Interviewer: The target is a putative adhesin from Imperialibacter.

Target sequence: MKTIKLFTAVLALTMFSQFPANSQEVASRSLARVDRVRDGDDDGQTKEFKFKVPGSPEQYTLKVSNLQTDITFEAYSGTELVITALDYEGIPEKAKGLKPLSATGPDNTEIGLNIKTEGNVISLSGAGKAASDSDYIIKMPTAMGLSYEQESWHGGGDFVVKGLSGEVNVQSKNSDIILTDVSGPIVANTVSGDINIVFTKMNSTKPTSLAATSGDIDITMPSDAKVNFKLSVVSGEIYTDLDLKFAEKEGLKSWGGMNANPTFNGGGVEISLRAVSGDIFLRKK

Starting minibinder: MSPLLIAFLAFLSVILKAAKKLMKGKDGKYTPEEIESLQKFTAYYREHREEFKKYFRLYFSLQ

In silico complex, binder last:
């Protein structure tokens, strides 16, 4: 109660400060008119940066941090990282020739990102305010691992991965997590967002673990997949078209929601799904 | 203060409890009052998803 009362007062003050005086609105309209000139010069350009993976891609993990706009990762048959910034505007004109300071390192890519290799980890991070204005498309080798961690609640872009057969670890706060044509293992957590996964095949023996506090978990898998499920919902339902084999009524009736450990096609890789305030959907292709 | 923001703040403690448990890979145990609160939150979140995502962002930006 004391904490809630304090946060209520602080949120009210913040919400008033989010509706600035008329002078700020006039300044915003003036800046919007400047945006109409952007077609004439360098503002909002598409820029590309390539990075050579220093060994066999399946031995490396791309770790992404401090970047919270829309980010799409596309697997491909090449051996480099190819990073494209969309609508990249760069640093302010007054700061031209200067470098923005960043706790994660300087912009060494000319697209608002810092990239560095430490052992078998290639770290990619936002390097200043310019990265918060750009969306990114990252083409990466198919077998390479991917790790994403959202450090703050600012932003809220979608996290999208297509065609990756490497390991995926996503620790999000307010992003939707959309993984298409992946193999696993996958560890994904979001507080305010959905998790949507389409598995192409189940060629990993390591467990998959998905958790959504406020959102749905929706997974699709091959009809011949062999899975040991661990399912938990509190305030939602489980929907499926799979022919699941259940142990006896272990979690279907108690206070605190539903727990079930069914198997699919005789069992195999473990997949754990935990939703608190949302539904679980289990689908076959 | 909007009624929707008031509702968000009322659910916040049980949602943060749930998120903390899931981050540790644990199943939470909830009282009947907490389960009722989660059920109400689920209905609100489904109808007002974008507003509630914004409220999460605002709340944590003050931390």
């Amino acid at each position: 109660m004391k904490t809630i009362k304090l946060f209520t007062a602080v949120l009210a003050l913040t919400m008033f400060s989010q509706f600035p005086a008329n002078s700020q609105e006039v300044a915003s309209r003036s800046l919007a008119r400047v945006d109409r000139v952007r077609d004439g010069d360098d503002d909002g350009q598409t820029k590309e940066f390539k990075f050579k993976v220093p060994g066999s891609p399946e031995q490396y993990t791309l770790k992404v941090s401090n970047l919270q706009t829309d980010i799409t990762f596309e697997a491909y048959s090449g051996t480099e990282l190819v990073i494209t910034a969309l609508d990249y505007e760069g640093i302010p004109e007054k700061a031209k020739g200067l470098k923005p300071l960043s706790a994660t390192g300087p912009d060494n890519t000319e697209i608002g990102l810092n990239i560095k290799t430490e052992g078998n980890v290639i770290s990619l991070s936002g390097a200043g305010k310019a990265a918060s204005d750009s969306d990114y498309i990252i083409k990466m080798p198919t077998a390479m691992g991917l790790s994403y961690e959202q450090e703050s609640w600012h932003g809220g872009g979608d996290f999208v991965v297509k065609g990756l057969s490497g390991e995926v670890n996503v620790q999000s706060k307010n992003s939707d997590i959309i993984l298409t044509d992946v193999s696993g293992p996958i560890v994904a957590n979001t507080v305010s967002g959905d998790i949507n996964i389409v598995f192409t095949k189940m060629n990993s023996t390591k467990p998959t673990s998905l958790a959504a506090t406020s959102g749905d978990i929706d997974i699709t898998m091959p009809s011949d997949a062999k899975v040991n499920f661990k399912l938990s919902v509190v305030s939602g339902e489980i929907y499926t078209d799979l022919d699941l084999k259940f142990a006896e009524k272990e979690g279907l009736k108690s206070w605190g929601g539903m727990n079930a450990n069914p198997t699919f096609n005789g069992g195999g890789v473990e997949i754990s799904l935990r939703a608190v305030s949302g539904d679980i959907f289990l689908r076959k292709k | 203060m909007s009624p929707l923001l008031i509702a968000f703040l009322a659910f916040l403690s049980v949602i943060l409890k749930a998120a903390k448990k899931l981050m540790k890979g644990k199943d939470g145990k909830y009282t009947p009052e907490e389960i009722e609160s989660l059920q109400k939150f689920t209905a609100y979140y489904r109808e007002h998803r974008e507003e509630f995502k914004k409220y999460f962002r605002l709340y944590f930006s003050l931390q």

All structures and outcomes here are computed, and none is measured.

What does the first round's L22F+T42S do to the binder?

Designer: It ranks far lower. In the parent sequence, L22 in helix 1 packs against the target's A211, T213, R274 and V276, while T42 in helix 2 hydrogen-bonds to its S235 and S277. Phenylalanine adds bulk and serine loses a methyl group, but the variant has no reliable pose, so I can't blame either.

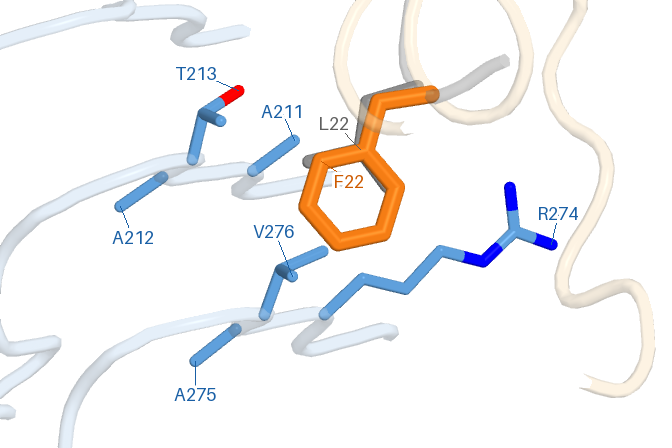
L22F near target T213, R274 and V276, overlaid on the earlier pose, with the old side chain gray, the new one orange and target residues blue. Here and below, any dashes link polar atoms that lie close in one sampled model; the text counts only contacts that most of the models share.

Interviewer: How about T42L+R49K?

Designer: Predicted affinity falls, again without a dependable pose. Leucine cannot make threonine's side-chain hydrogen bonds, and lysine may not reproduce the salt bridges from R49 in helix 3 to target D176 and D194. Either could matter.

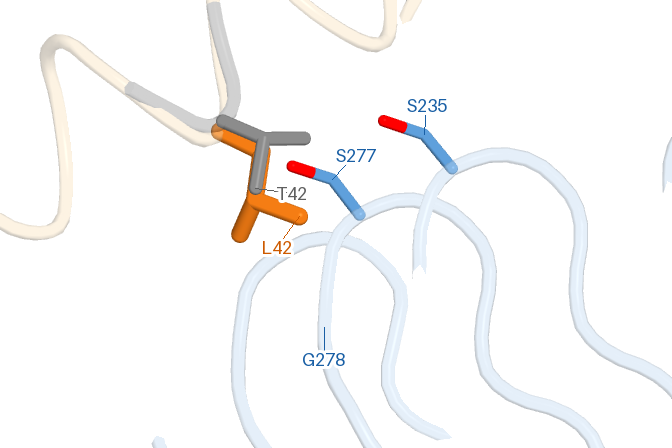
T42L near target S235, S277 and G278, overlaid on the earlier pose.

Interviewer: And Q39N+E50K?

Designer: This pair greatly outperforms the parent sequence in silico and replaces it. In helix 2, Q39 only grazes target S235, whereas the shorter asparagine hydrogen-bonds to it. Position 50 in helix 3 reverses charge but has no lasting target contact either way. The new bond may help, though the pose also shifts and neither mutation is tested alone.

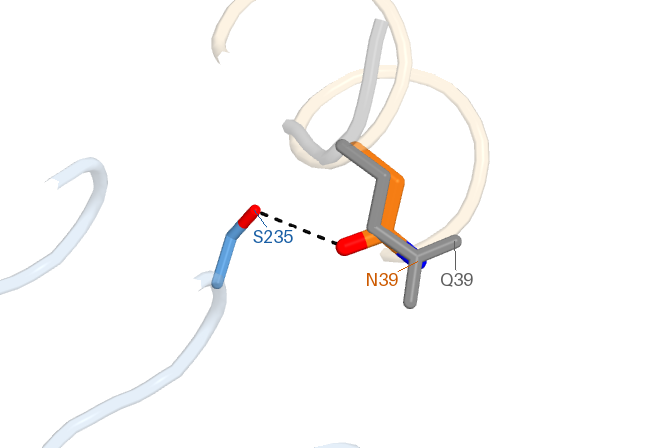
Q39N beside target S235.

Interviewer: What happens with F60L, in helix 3?

Designer: It is inferior by the score. F60 rests against target W153. Leucine keeps that contact and adds K173 and N174, and binder Q63 also reaches W153, but binder Y45 loses its hydrogen bond to target S192. An aromatic ring may suit this surface better, despite the added contacts.

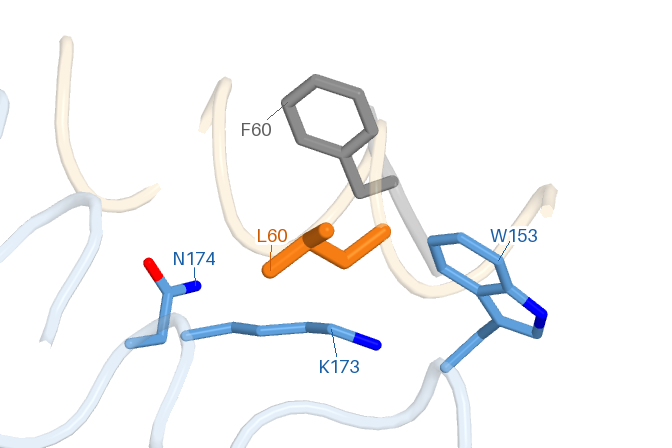
F60L with target W153, K173 and N174.

Interviewer: What about A10G, in helix 1?

Designer: Predicted affinity drops sharply. Neither residue touches the target consistently, yet the pose moves, and binder A18, L22 and G25 lose contacts with target V276, A211 and R274, respectively. New contacts form earlier in the helix. Glycine tends to destabilize helices, which could explain the rearrangement.

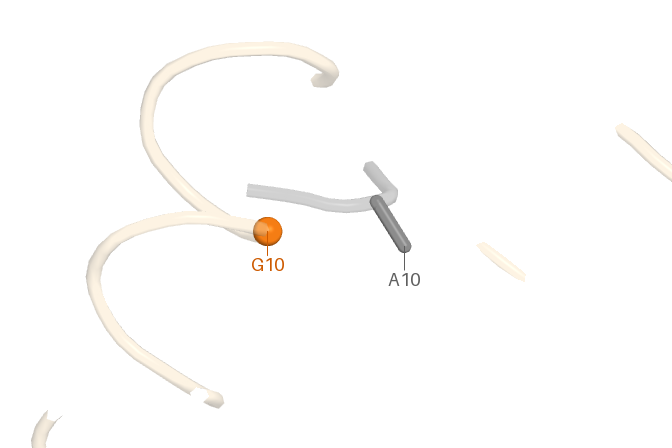
A10G, with no target residue close enough to draw.

Interviewer: How does N39E fare?

Designer: It ranks lower. Asparagine's hydrogen bond to target S235 gives way to a glancing contact. Glutamate is longer and charged, and probably fits this serine less well.

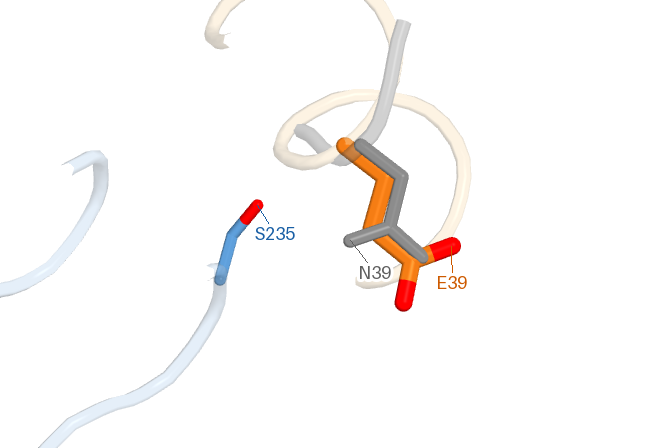
N39E next to target S235.

Interviewer: And F56Q, in helix 3?

Designer: It underperforms by a wide margin in silico. F56 packs against target W153 and S192. Glutamine still touches W153 and hydrogen-bonds to N174, but the binder shifts, its A18 leaving target V276 and its F41 leaving S277. A new polar bond apparently cannot replace the ring's broad nonpolar surface.

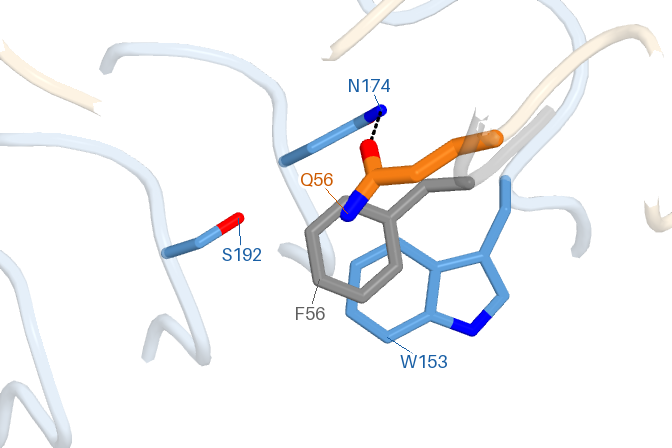
F56Q with target W153, N174 and S192, the old binder overlaid on the new pose.

Interviewer: What does N39K do?

Designer: Predicted affinity is much lower. Lysine lies against target S235 without asparagine's hydrogen bond, and nearby binder T42 loses its bond to target S277. Glutamine, glutamate and lysine all lack that bond to S235, suggesting that a short amide has the most suitable reach.

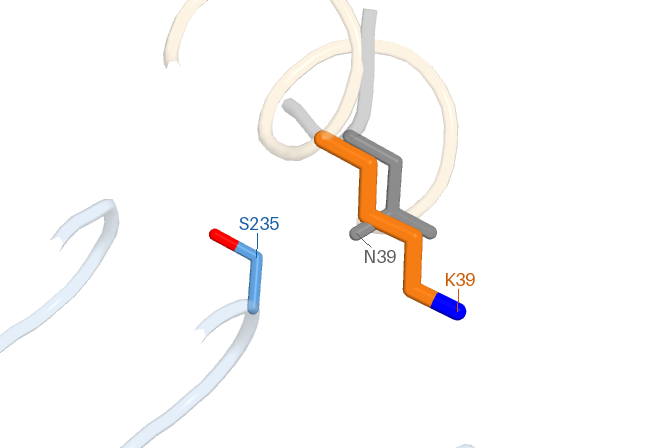
N39K alongside target S235.

Interviewer: What if A10G+F60L are combined?

Designer: The combination ranks lower than the parent sequence. G10 still has no stable target contact, and L60 exchanges phenylalanine's contact with target W153 for K173 and N174. The loss is smaller than with A10G alone, which these contacts don't explain.

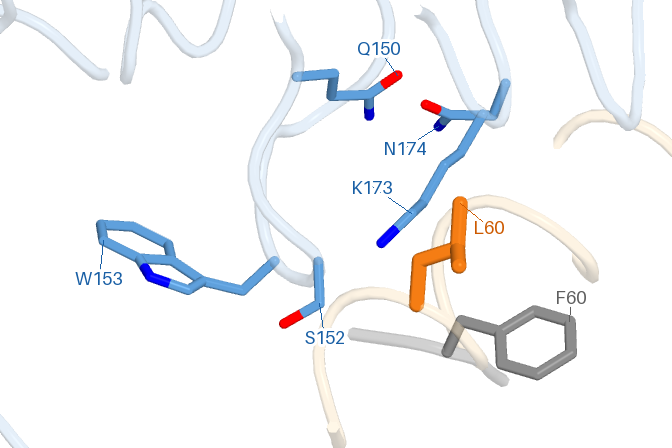
F60L among target Q150, S152, W153, K173 and N174.

Interviewer: How about I15F, in helix 1?

Designer: It is far inferior by the score. Isoleucine just brushes target T213, while phenylalanine presses against T213, S214, V276 and S277. The pose changes, with binder A19 losing target V191 and binder L22 losing A211 and T213. The ring seems to gain its contacts by displacing the helix's existing packing.

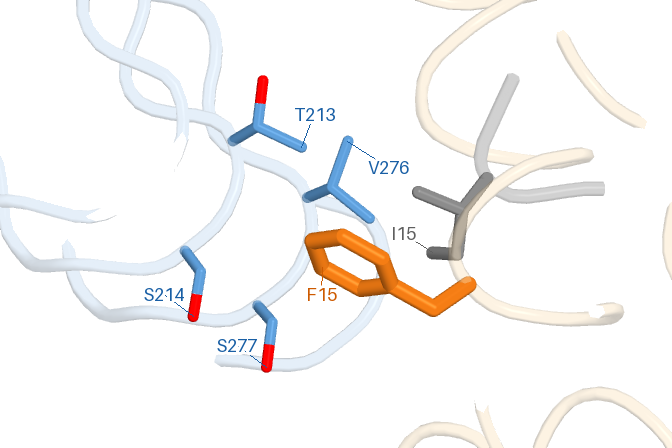
I15F against target T213, S214, V276 and S277.

Interviewer: And D27E+R46K?

Designer: Predicted affinity falls. D27, in the loop after helix 1, forms a salt bridge with target R274, which the longer glutamate hardly reaches toward productively, making only a faint contact. In helix 2, K46 keeps arginine's bridge to target D279. Binder Y45 and R49 also lose their links to target S192 and D176, respectively. Preserving charge evidently need not preserve geometry, but I can't separate the two mutations.

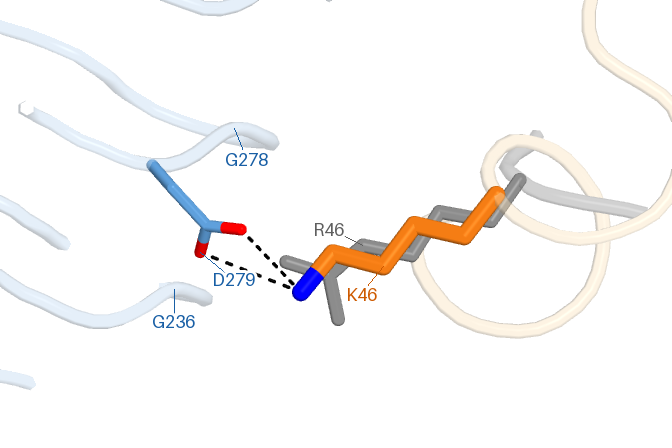
R46K near target G236, G278 and D279.

Interviewer: What comes of L22H+F41Y?

Designer: It ranks far lower, with no trustworthy pose. Histidine puts a polar ring where leucine packs against target A211 and V276. Tyrosine adds a hydroxyl to F41 in helix 2, which lies against target S214 and S277. Either could disturb the fit.

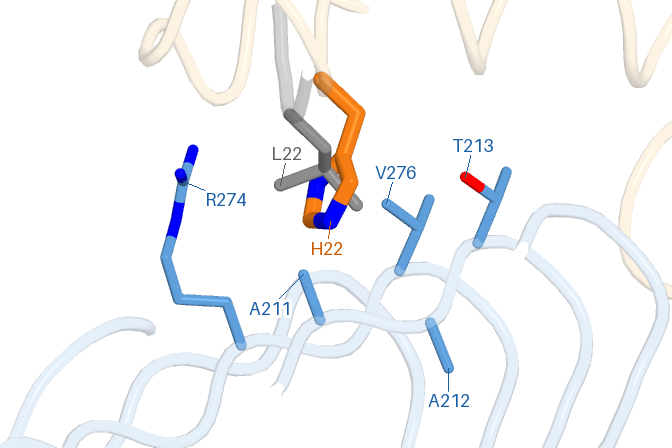
L22H with target A211, A212, T213, R274 and V276.

Interviewer: What about Y45N, in helix 2?

Designer: Predicted affinity rises, and this becomes the parent sequence. Asparagine keeps tyrosine's hydrogen bond to the backbone of target S214, while giving up the packing there and the bond to S192. Binder R49 lets go of target D176 and bonds to the backbones of S192 and S214, and binder K53 gains a salt bridge to target D194. Removing the ring plausibly gives these long, charged side chains room to settle.

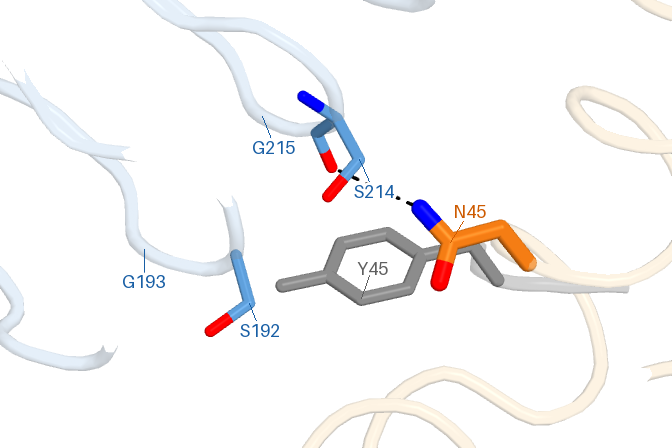
Y45N with target S192, G193, S214 and G215.

Interviewer: And A19Y+S61W?

Designer: It underperforms in silico. A19 in helix 1 sits against target V191 and T213, and tyrosine keeps only V191. In helix 3, S61 skims target S152, W153 and H154, whereas tryptophan contacts target L31. The pose shifts and binder L22 loses target A211. Added bulk may be responsible, at either position or both.

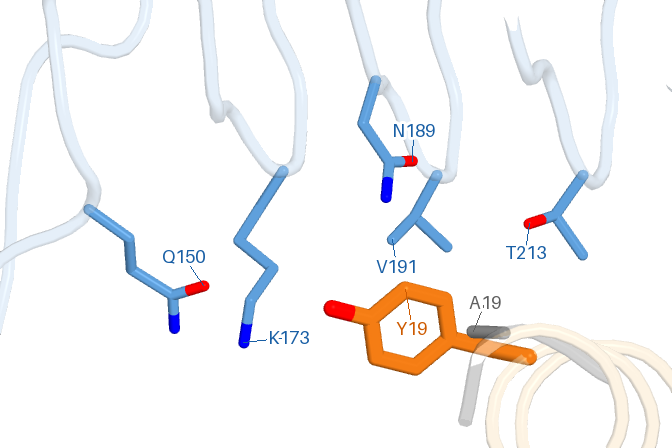
A19Y among target Q150, K173, N189, V191 and T213.

Interviewer: Which design comes out best?

Designer: The one carrying Q39N+Y45N+E50K. It ranks far higher than the start, and its interface is predicted with confidence.

Final sequence: MSPLLIAFLAFLSVILKAAKKLMKGKDGKYTPEEIESLNKFTAYNREHRKEFKKYFRLYFSLQ

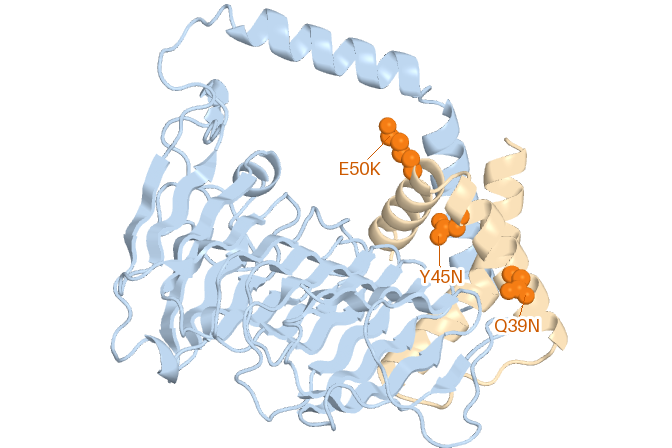
The final complex, with the target pale blue, the binder pale orange and side chains that differ from the start as orange spheres.

Interviewer: What does this target want from a binder?

Designer: The predictions favor compact nonpolar side chains in helix 1, with A18, A19 and L22 covering target V191, A211, T213 and V276. In helix 2, they favor short polar ones: N39 and T42 bonding to target S235, T42 also to S277, and N45 to the S214 backbone. L38 and F41 supply packing beside them.

Positive charges meet the target's aspartates, with binder R46 at D279, R49 at D194, and K53 at D176 and D194. Phenylalanine is preferred to the alternatives tried at binder positions 56 and 60. In the final model, F56 lies on target S192 and S214, and F60 on K173, N174 and V191.

The predictions argue against glycine at position 10, a ring at 15 or 45, and long charged side chains at 39. Changes at 19, 22 and 42 also warrant caution, though they appear only in pairs. Extra contacts are a poor guide when they come at the expense of those already in place.